# Shaping a nanobody against Cyclin-T2

The target was the N-terminal cyclin domain of human Cyclin-T2: FFTREQLENTPSRRCGVEADKELSCRQQAANLIQEMGQRLNVSQLTINTAIVYMHRFYMHHSFTKFNKNIISSTALFLAAKVEEQARKLEHVIKVAHACLHPLEPLLDTKCDAYLQQTQELVILETIMLQTLGFEI

The starting nanobody, numbered sequentially along its chain, was: EVQLVESGGGLVQPGGSLRLSCAASGFTFSTSDVIGWVRRAPGKGEELVARIYLIVGGTSYADSVKGRFTISADISKNTAYLQMNSLRVEDTAVYYCAKLKSYMFYDGDGETYWGQGTLVTVSS

Computed backbone of the complex, before any changes:
Amino acid sequence: FFTREQLENTPSRRCGVEADKELSCRQQAANLIQEMGQRLNVSQLTINTAIVYMHRFYMHHSFTKFNKNIISSTALFLAAKVEEQARKLEHVIKVAHACLHPLEPLLDTKCDAYLQQTQELVILETIMLQTLGFEI
Amino acid sequence: EVQLVESGGGLVQPGGSLRLSCAASGFTFSTSDVIGWVRRAPGKGEELVARIYLIVGGTSYADSVKGRFTISADISKNTAYLQMNSLRVEDTAVYYCAKLKSYMFYDGDGETYWGQGTLVTVSS
């Protein structure tokens, strides 16, 4: 857990994000991770680990730079692997799309947008591993 | 005033090589930028041939050019490159440099920037 004092000295705050806006972004990301994790049928332990990864990521990076929706998916994908509940990248992306766009058609996994999201999530996983200090 | 300026196009024989350059003007590349090369051949739509993610240097390529084309960038020179080897007649096109959207970044540029294009002709 992060203290209130730690949350007042984040990269987002230094980039001009107001305290209440940053807390709202953190809550939105945590809620999204919870919803995706339930749909992916991972344990609450895995979900909680992913939420911790998201919070730790945004102690080093600003919400003004990295899209919280994609970081949420990345954190969950990584946490699932760490907690031995790995899910296929395709499934994580499809579930994320369904959570974020519930009134839209299901994501076509043969389209360029899906392929781009696949590559970008892998790039973000690498950045997250580096941010969290995982040995490779 | 914000521009991407392509250069290096020309006439080349099949099997030859060309190196395209893309210089940013009126802005500087940042690590959150994604740069691509898009080509338009006569009678065909646009094809994204290569993409580079400046944050980590990650690249992707269209199947039609994998193993033959290499995208790179030098942020300090504010320039991206496309090395085109083993050129084929079907590579004939106008090549555009573009600053592309990405799903990774919140404040990524909301607009895609395109250059004016440089013509590459591959013929005997």

All structures, and all judgments of whether a change strengthened, weakened or preserved binding, were computed rather than measured.

## CDR2 and CDR3 along the target's helix and loop

The first variant put asparagine in place of Val56, in the nanobody's CDR2, and was expected to leave affinity about the same. Valine had rested against the target's Ile123 and Ile127, while the more polar asparagine kept only Ile123. That contact with Ile127 seemed dispensable. The starting sequence remained the working design.

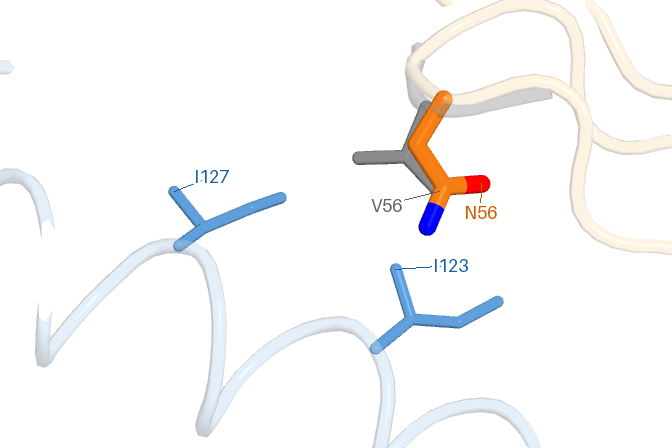
Asparagine (orange) in place of Val56 (gray), with the target's Ile123 and Ile127 (blue). Each close-up shows one of several predicted models, with close polar atoms joined by dashes; the text goes by what most predictions agree on, which may be fewer bonds.

Threonine in place of Arg51 in CDR2, with glutamine in place of Asp107 in CDR3, was expected to reduce affinity sharply. Arginine had lain against the target's Gln116, and aspartate had made a backbone hydrogen bond with its Thr64. Neither replacement held a steady contact, and other CDR2 contacts with the target's Gln119 and Ile123 fell away. Either change could have been responsible.

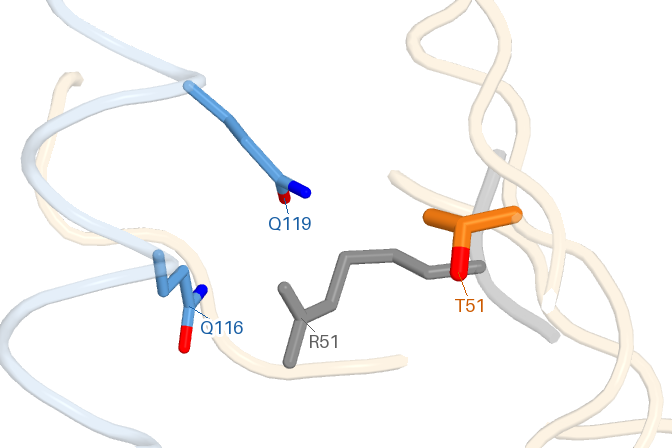
Threonine in place of Arg51, with the target's Gln116 and Gln119.

Next came alanine in place of Gly58 in CDR2 and leucine in place of Met104 in CDR3, a pair expected to reduce affinity. Alanine picked up a contact with the target's Ile123, but leucine lost it, as did the nanobody's Val56. Branched leucine may have lacked methionine's flexible reach, though the added alanine methyl could also have disturbed CDR2.

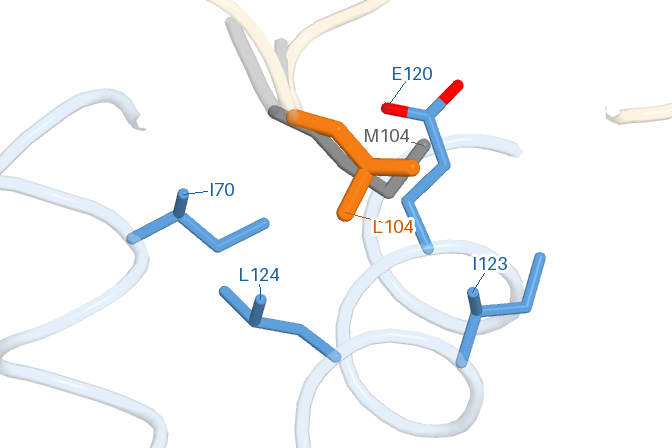
Leucine in place of Met104, with the target's Glu120, Ile123 and Leu124.

Asparagine in place of Val56 returned alongside proline in place of Tyr106 in CDR3. This variant was expected to enhance affinity and became the working design. Proline, which has no amide hydrogen, gave up tyrosine's backbone hydrogen bond with the target's Lys65 but nestled along the loop from Thr64 to Asn67. The nanobody's Arg51 also gained a salt bridge with the target's Asp112. Since asparagine alone had been neutral, proline probably drove the gain, perhaps by holding CDR3 in a complementary shape.

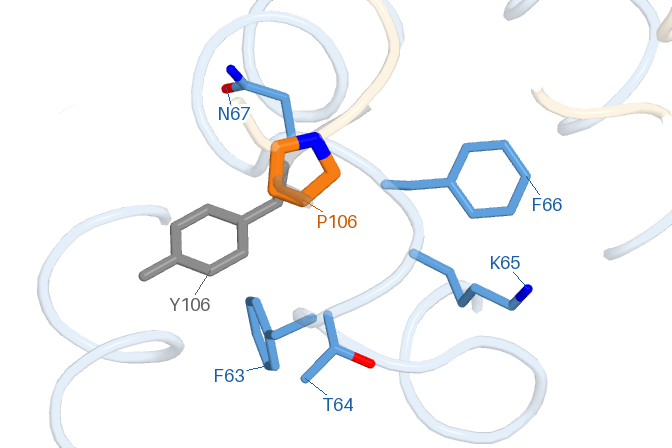
Proline in place of Tyr106, with the target's loop from Phe63 to Asn67.

Aspartate in place of Arg51, together with valine in place of Pro106, was expected to reduce affinity greatly. The nanobody could no longer be placed reliably on the target. Aspartate would have brought a negative charge toward the target's Asp112, and valine lacked proline's constraining ring, so both were plausible causes.

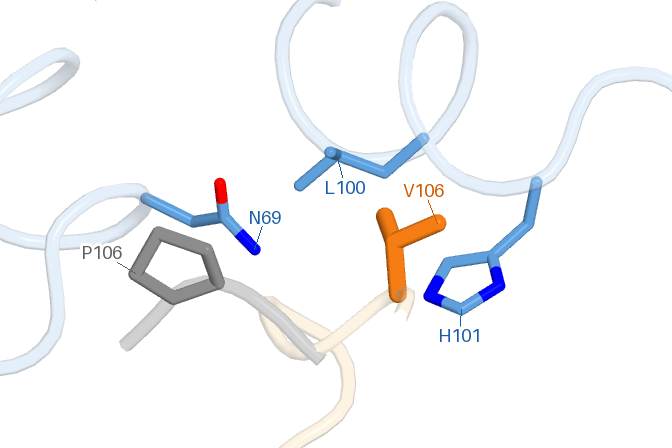
Valine in place of Pro106, with the old binder overlaid on the new pose beside the target's Asn69, Leu100 and His101.

## Around the target's Gln116 and Glu120

On its own, lysine in place of Ser102 in CDR3 was expected to reduce affinity severely. Serine had hydrogen-bonded to the target's Glu120, whereas the variant had no trustworthy binding pose. A positive charge near glutamate might look attractive, but the long side chain probably did not fit the space serine had occupied.

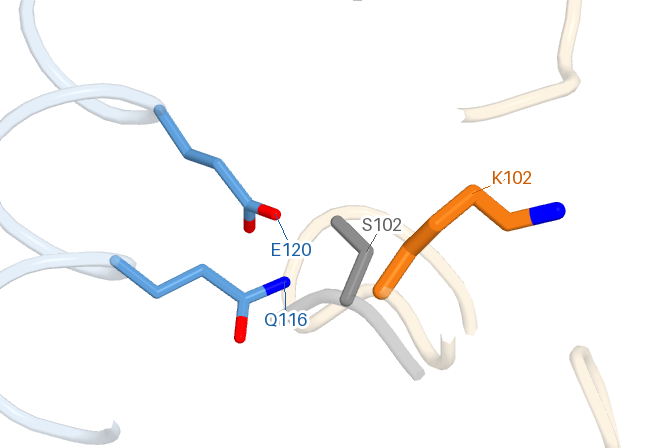
Lysine in place of Ser102, with the target's Gln116 and Glu120.

A large reduction in affinity was also expected from leucine in place of Tyr103 with phenylalanine in place of Met104. The original CDR3 pair had covered the target's helix at Gln116, Gln117, Glu120, Ile123 and Leu124. No convincing pose emerged, suggesting that hydrophobic replacements of a different shape were not enough.

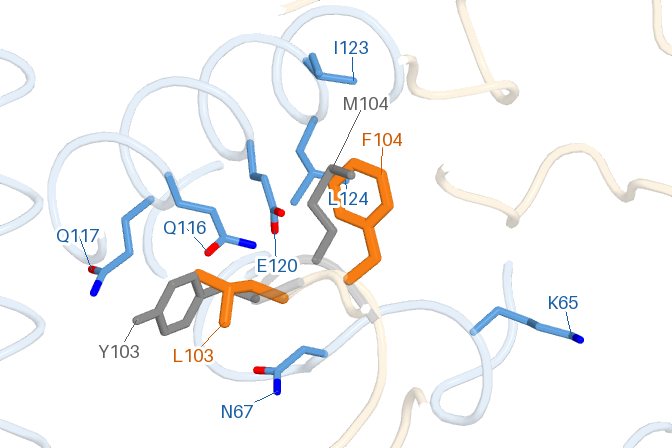
Leucine in place of Tyr103 and phenylalanine in place of Met104, with the target's Asn67, Gln116, Glu120 and Leu124.

When leucine in place of Tyr103 was paired with tyrosine in place of Pro106, the result was again expected to reduce affinity steeply. Both new residues kept their predecessors' contacts and added hydrogen bonds, so the local picture did not explain it. Elsewhere, the nanobody's Ile55 left the target's Phe66, and the nanobody's Lys101 lost its backbone bond to the target's Gln116, hinting at a less favorable overall fit.

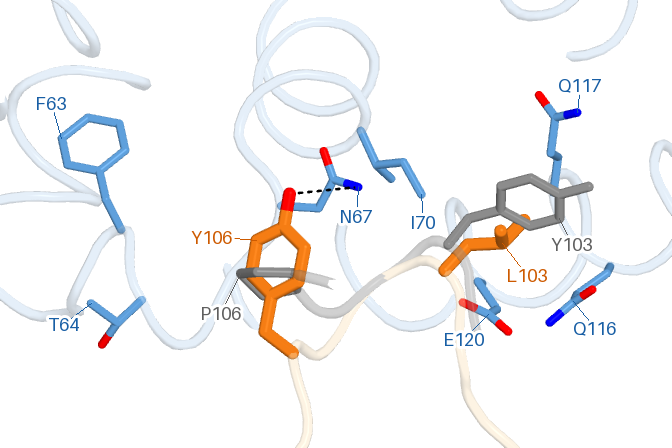
Leucine in place of Tyr103 and tyrosine in place of Pro106, with the target's Thr64, Asn67, Ile70 and Glu120.

Glutamine in place of Lys101 and histidine in place of Tyr103 were together expected to reduce affinity. Glutamine preserved the backbone bond to the target's Gln116. Histidine made backbone bonds too, but lost tyrosine's packing against the target's Gln116, Gln117 and Glu120, while the nanobody's Met104 lost its bond to that glutamate. The smaller ring was the likelier cause, though it was never tested alone.

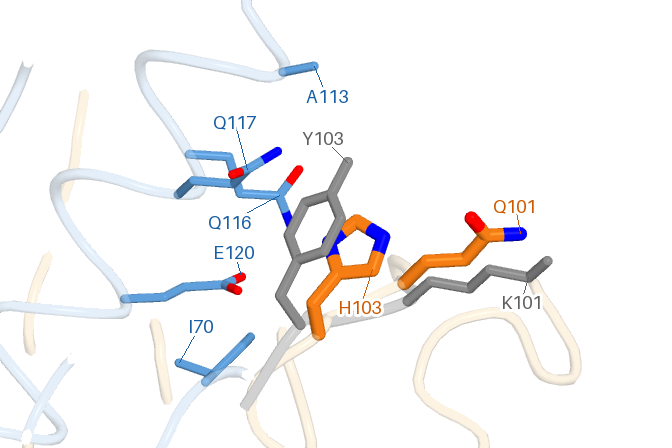
Glutamine in place of Lys101 and histidine in place of Tyr103, with the target's Gln116, Gln117 and Glu120.

Back in CDR2, asparagine in place of Tyr53 with valine in place of Asn56 was expected to reduce affinity heavily. Tyrosine had spanned the target's Gln119, Glu120 and Ile123 and hydrogen-bonded to the glutamate, and the variant's pose was uncertain. Valine and asparagine had earlier been interchangeable at position 56, which pointed to the missing tyrosine.

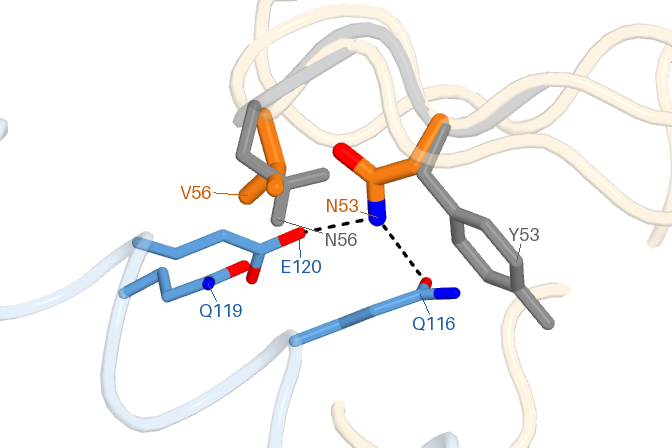
Asparagine in place of Tyr53 and valine in place of Asn56, with the old binder overlaid on the new pose beside the target's Gln116, Gln119 and Glu120.

Tyrosine in place of Lys101 was expected to reduce affinity drastically. Lysine's bond to the target's Gln116 had come from its backbone, which tyrosine could in principle also supply, yet no dependable pose was found. The bulky ring or the lost charge may have altered how CDR3 sat.

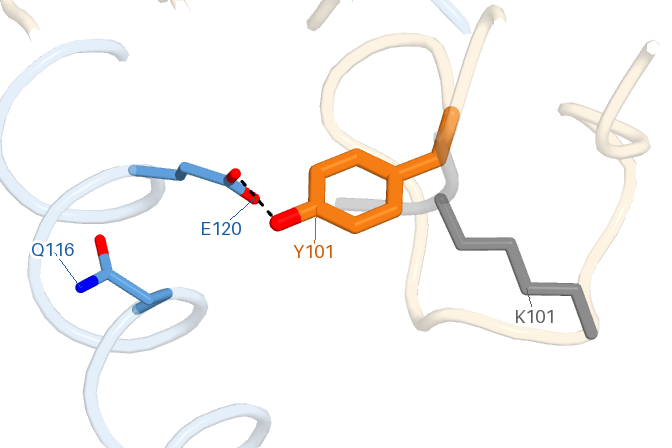
Tyrosine in place of Lys101, with the old binder overlaid on the new pose beside the target's Gln116 and Glu120.

## The rim of the interface

Serines in place of both Asp107 and Gly108 in CDR3 were expected to enhance affinity, and both entered the working design. Asp107 had by then lost its early hold on the target's Thor64, and neither position made a steady contact before or after the change. The contacts therefore offered no explanation, although removing a charge or restricting a flexible glycine might have favored the loop's bound shape.

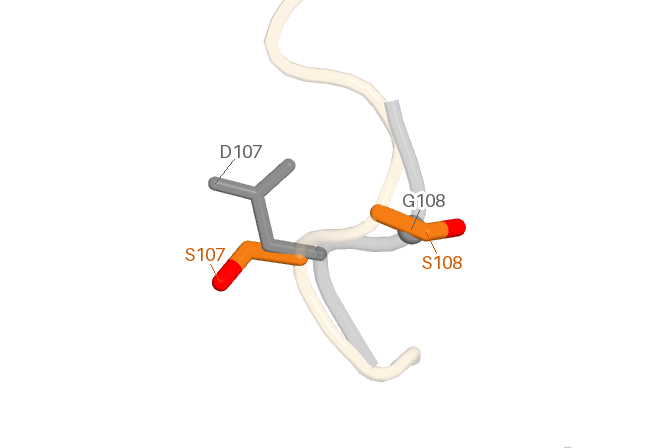
Serines in place of the nanobody's Asp107 and Gly108.

In CDR1, aspartate in place of Thr31 was expected to enhance affinity slightly, and it too was kept. Threonine had only grazed the target's Lys65, whereas the negatively charged aspartate formed a salt bridge with it. Water competes for charges at an interface's edge, which may be why the gain was small.

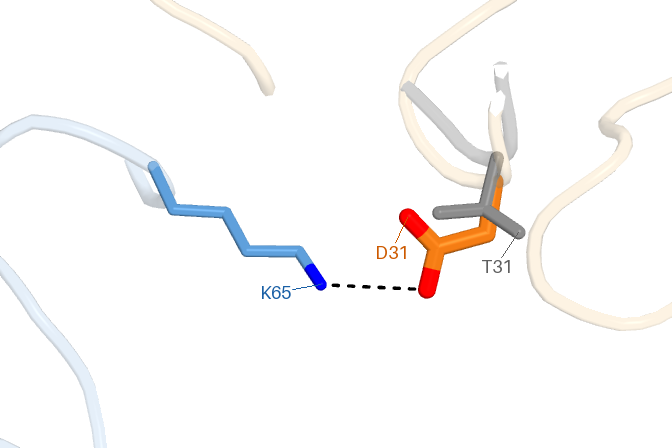
Aspartate in place of Thr31, with the target's Lys65.

## The target's helix from Glu120 to Leu124

Glutamine in place of Tyr53 was expected to reduce affinity by a wide margin. As with asparagine there, the binding pose became unreliable. Both amides can form hydrogen bonds, so what they lacked was probably tyrosine's broad ring against the target's Gln119 and Ile123, along with its reach to Glu120.

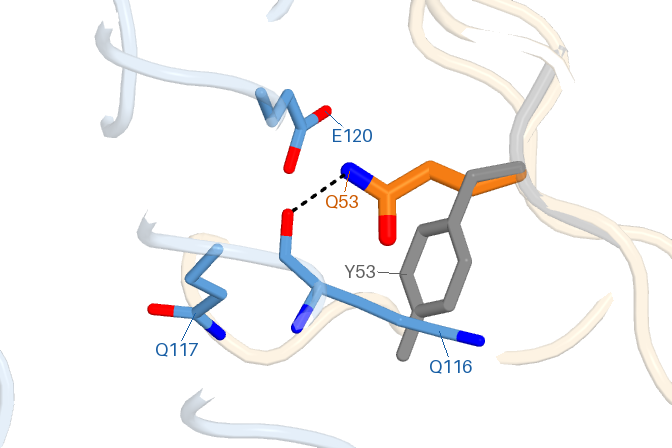
Glutamine in place of Tyr53, with the old binder overlaid on the new pose beside the target's Gln116, Gln117 and Glu120.

Reduced affinity was expected from serine in place of Asp31 combined with leucine in place of Met104. Serine gave up the salt bridge to the target's Lys65, and leucine again missed its Ile123. The nanobody's Phe105 and Pro106 also lost touch with the target's Phe66 and Asn67, respectively. Both changes may have contributed.

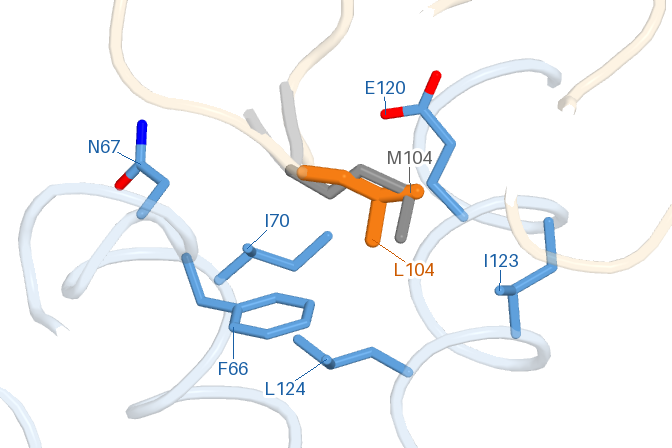
Leucine in place of Met104, with the target's Phe66, Asn67, Ile123 and Leu124.

Glutamine in place of Ser102, with isoleucine in place of Met104, was expected to reduce affinity strongly. Serine by now only brushed the target's Gln116 and Glu120, while methionine still linked the target's Asn67 to the helix. The variant could not be positioned with confidence. Glutamine may have crowded the site, as suspected for lysine, and isoleucine's branch next to the backbone may have distorted the loop.

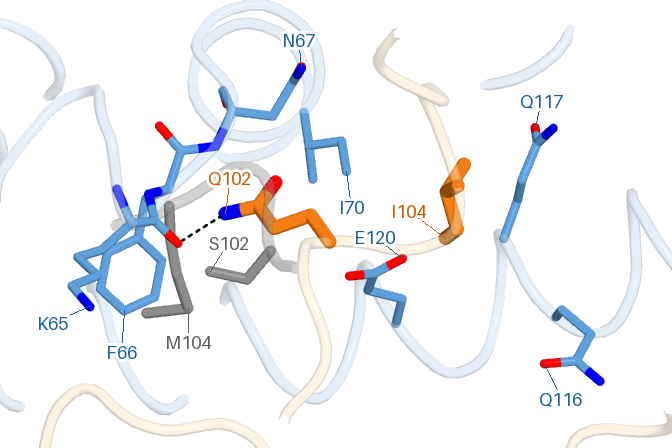
Glutamine in place of Ser102 and isoleucine in place of Met104, with the old binder overlaid on the new pose beside the target's Asn67, Gln116 and Glu120.

## The whole interface

The best design carried Asp31, Asn56, Pro106, Ser107 and Ser108. Together these changes were expected to enhance affinity greatly over the start, and the interface was predicted with confidence.

Its sequence was: EVQLVESGGGLVQPGGSLRLSCAASGFTFSDSDVIGWVRRAPGKGEELVARIYLINGGTSYADSVKGRFTISADISKNTAYLQMNSLRVEDTAVYYCAKLKSYMFPSSDGETYWGQGTLVTVSS

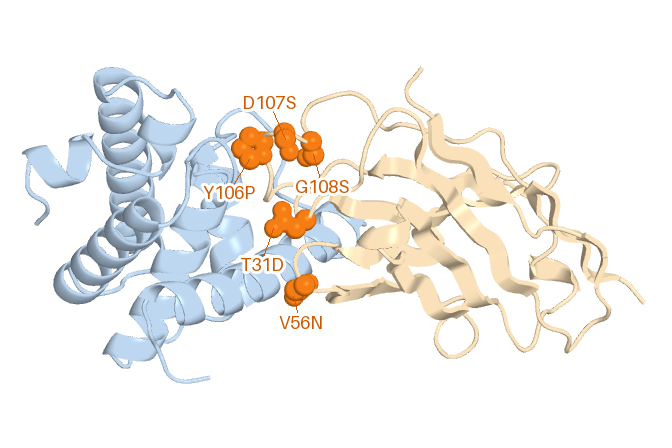
The final complex, with the target in pale blue, the nanobody in pale orange and the changed side chains as orange spheres.

The predictions favored a binder that held both the target's helix around Glu120 and its loop from Thor64 to Asn67. Against the helix, that meant large aromatic rings at the nanobody's Tyr53 and Tyr103, a flexible hydrophobic chain at Met104, and a long positive one at Arg51 to reach the target's Asp112. Against the loop, it meant nonpolar packing from the nanobody's Ile55, Phe105 and rigid Pro106, with a little help from a negative charge at position 31. Serines at 107 and 108 were favored as a pair, and position 56 accepted valine or asparagine.

The clearest things to avoid were amide side chains at position 53, tyrosine at 101 and longer side chains at 102. Replacing Arg51, Tyr103 or Met104 was also consistently disfavored in the predictions, although that evidence came only from paired changes.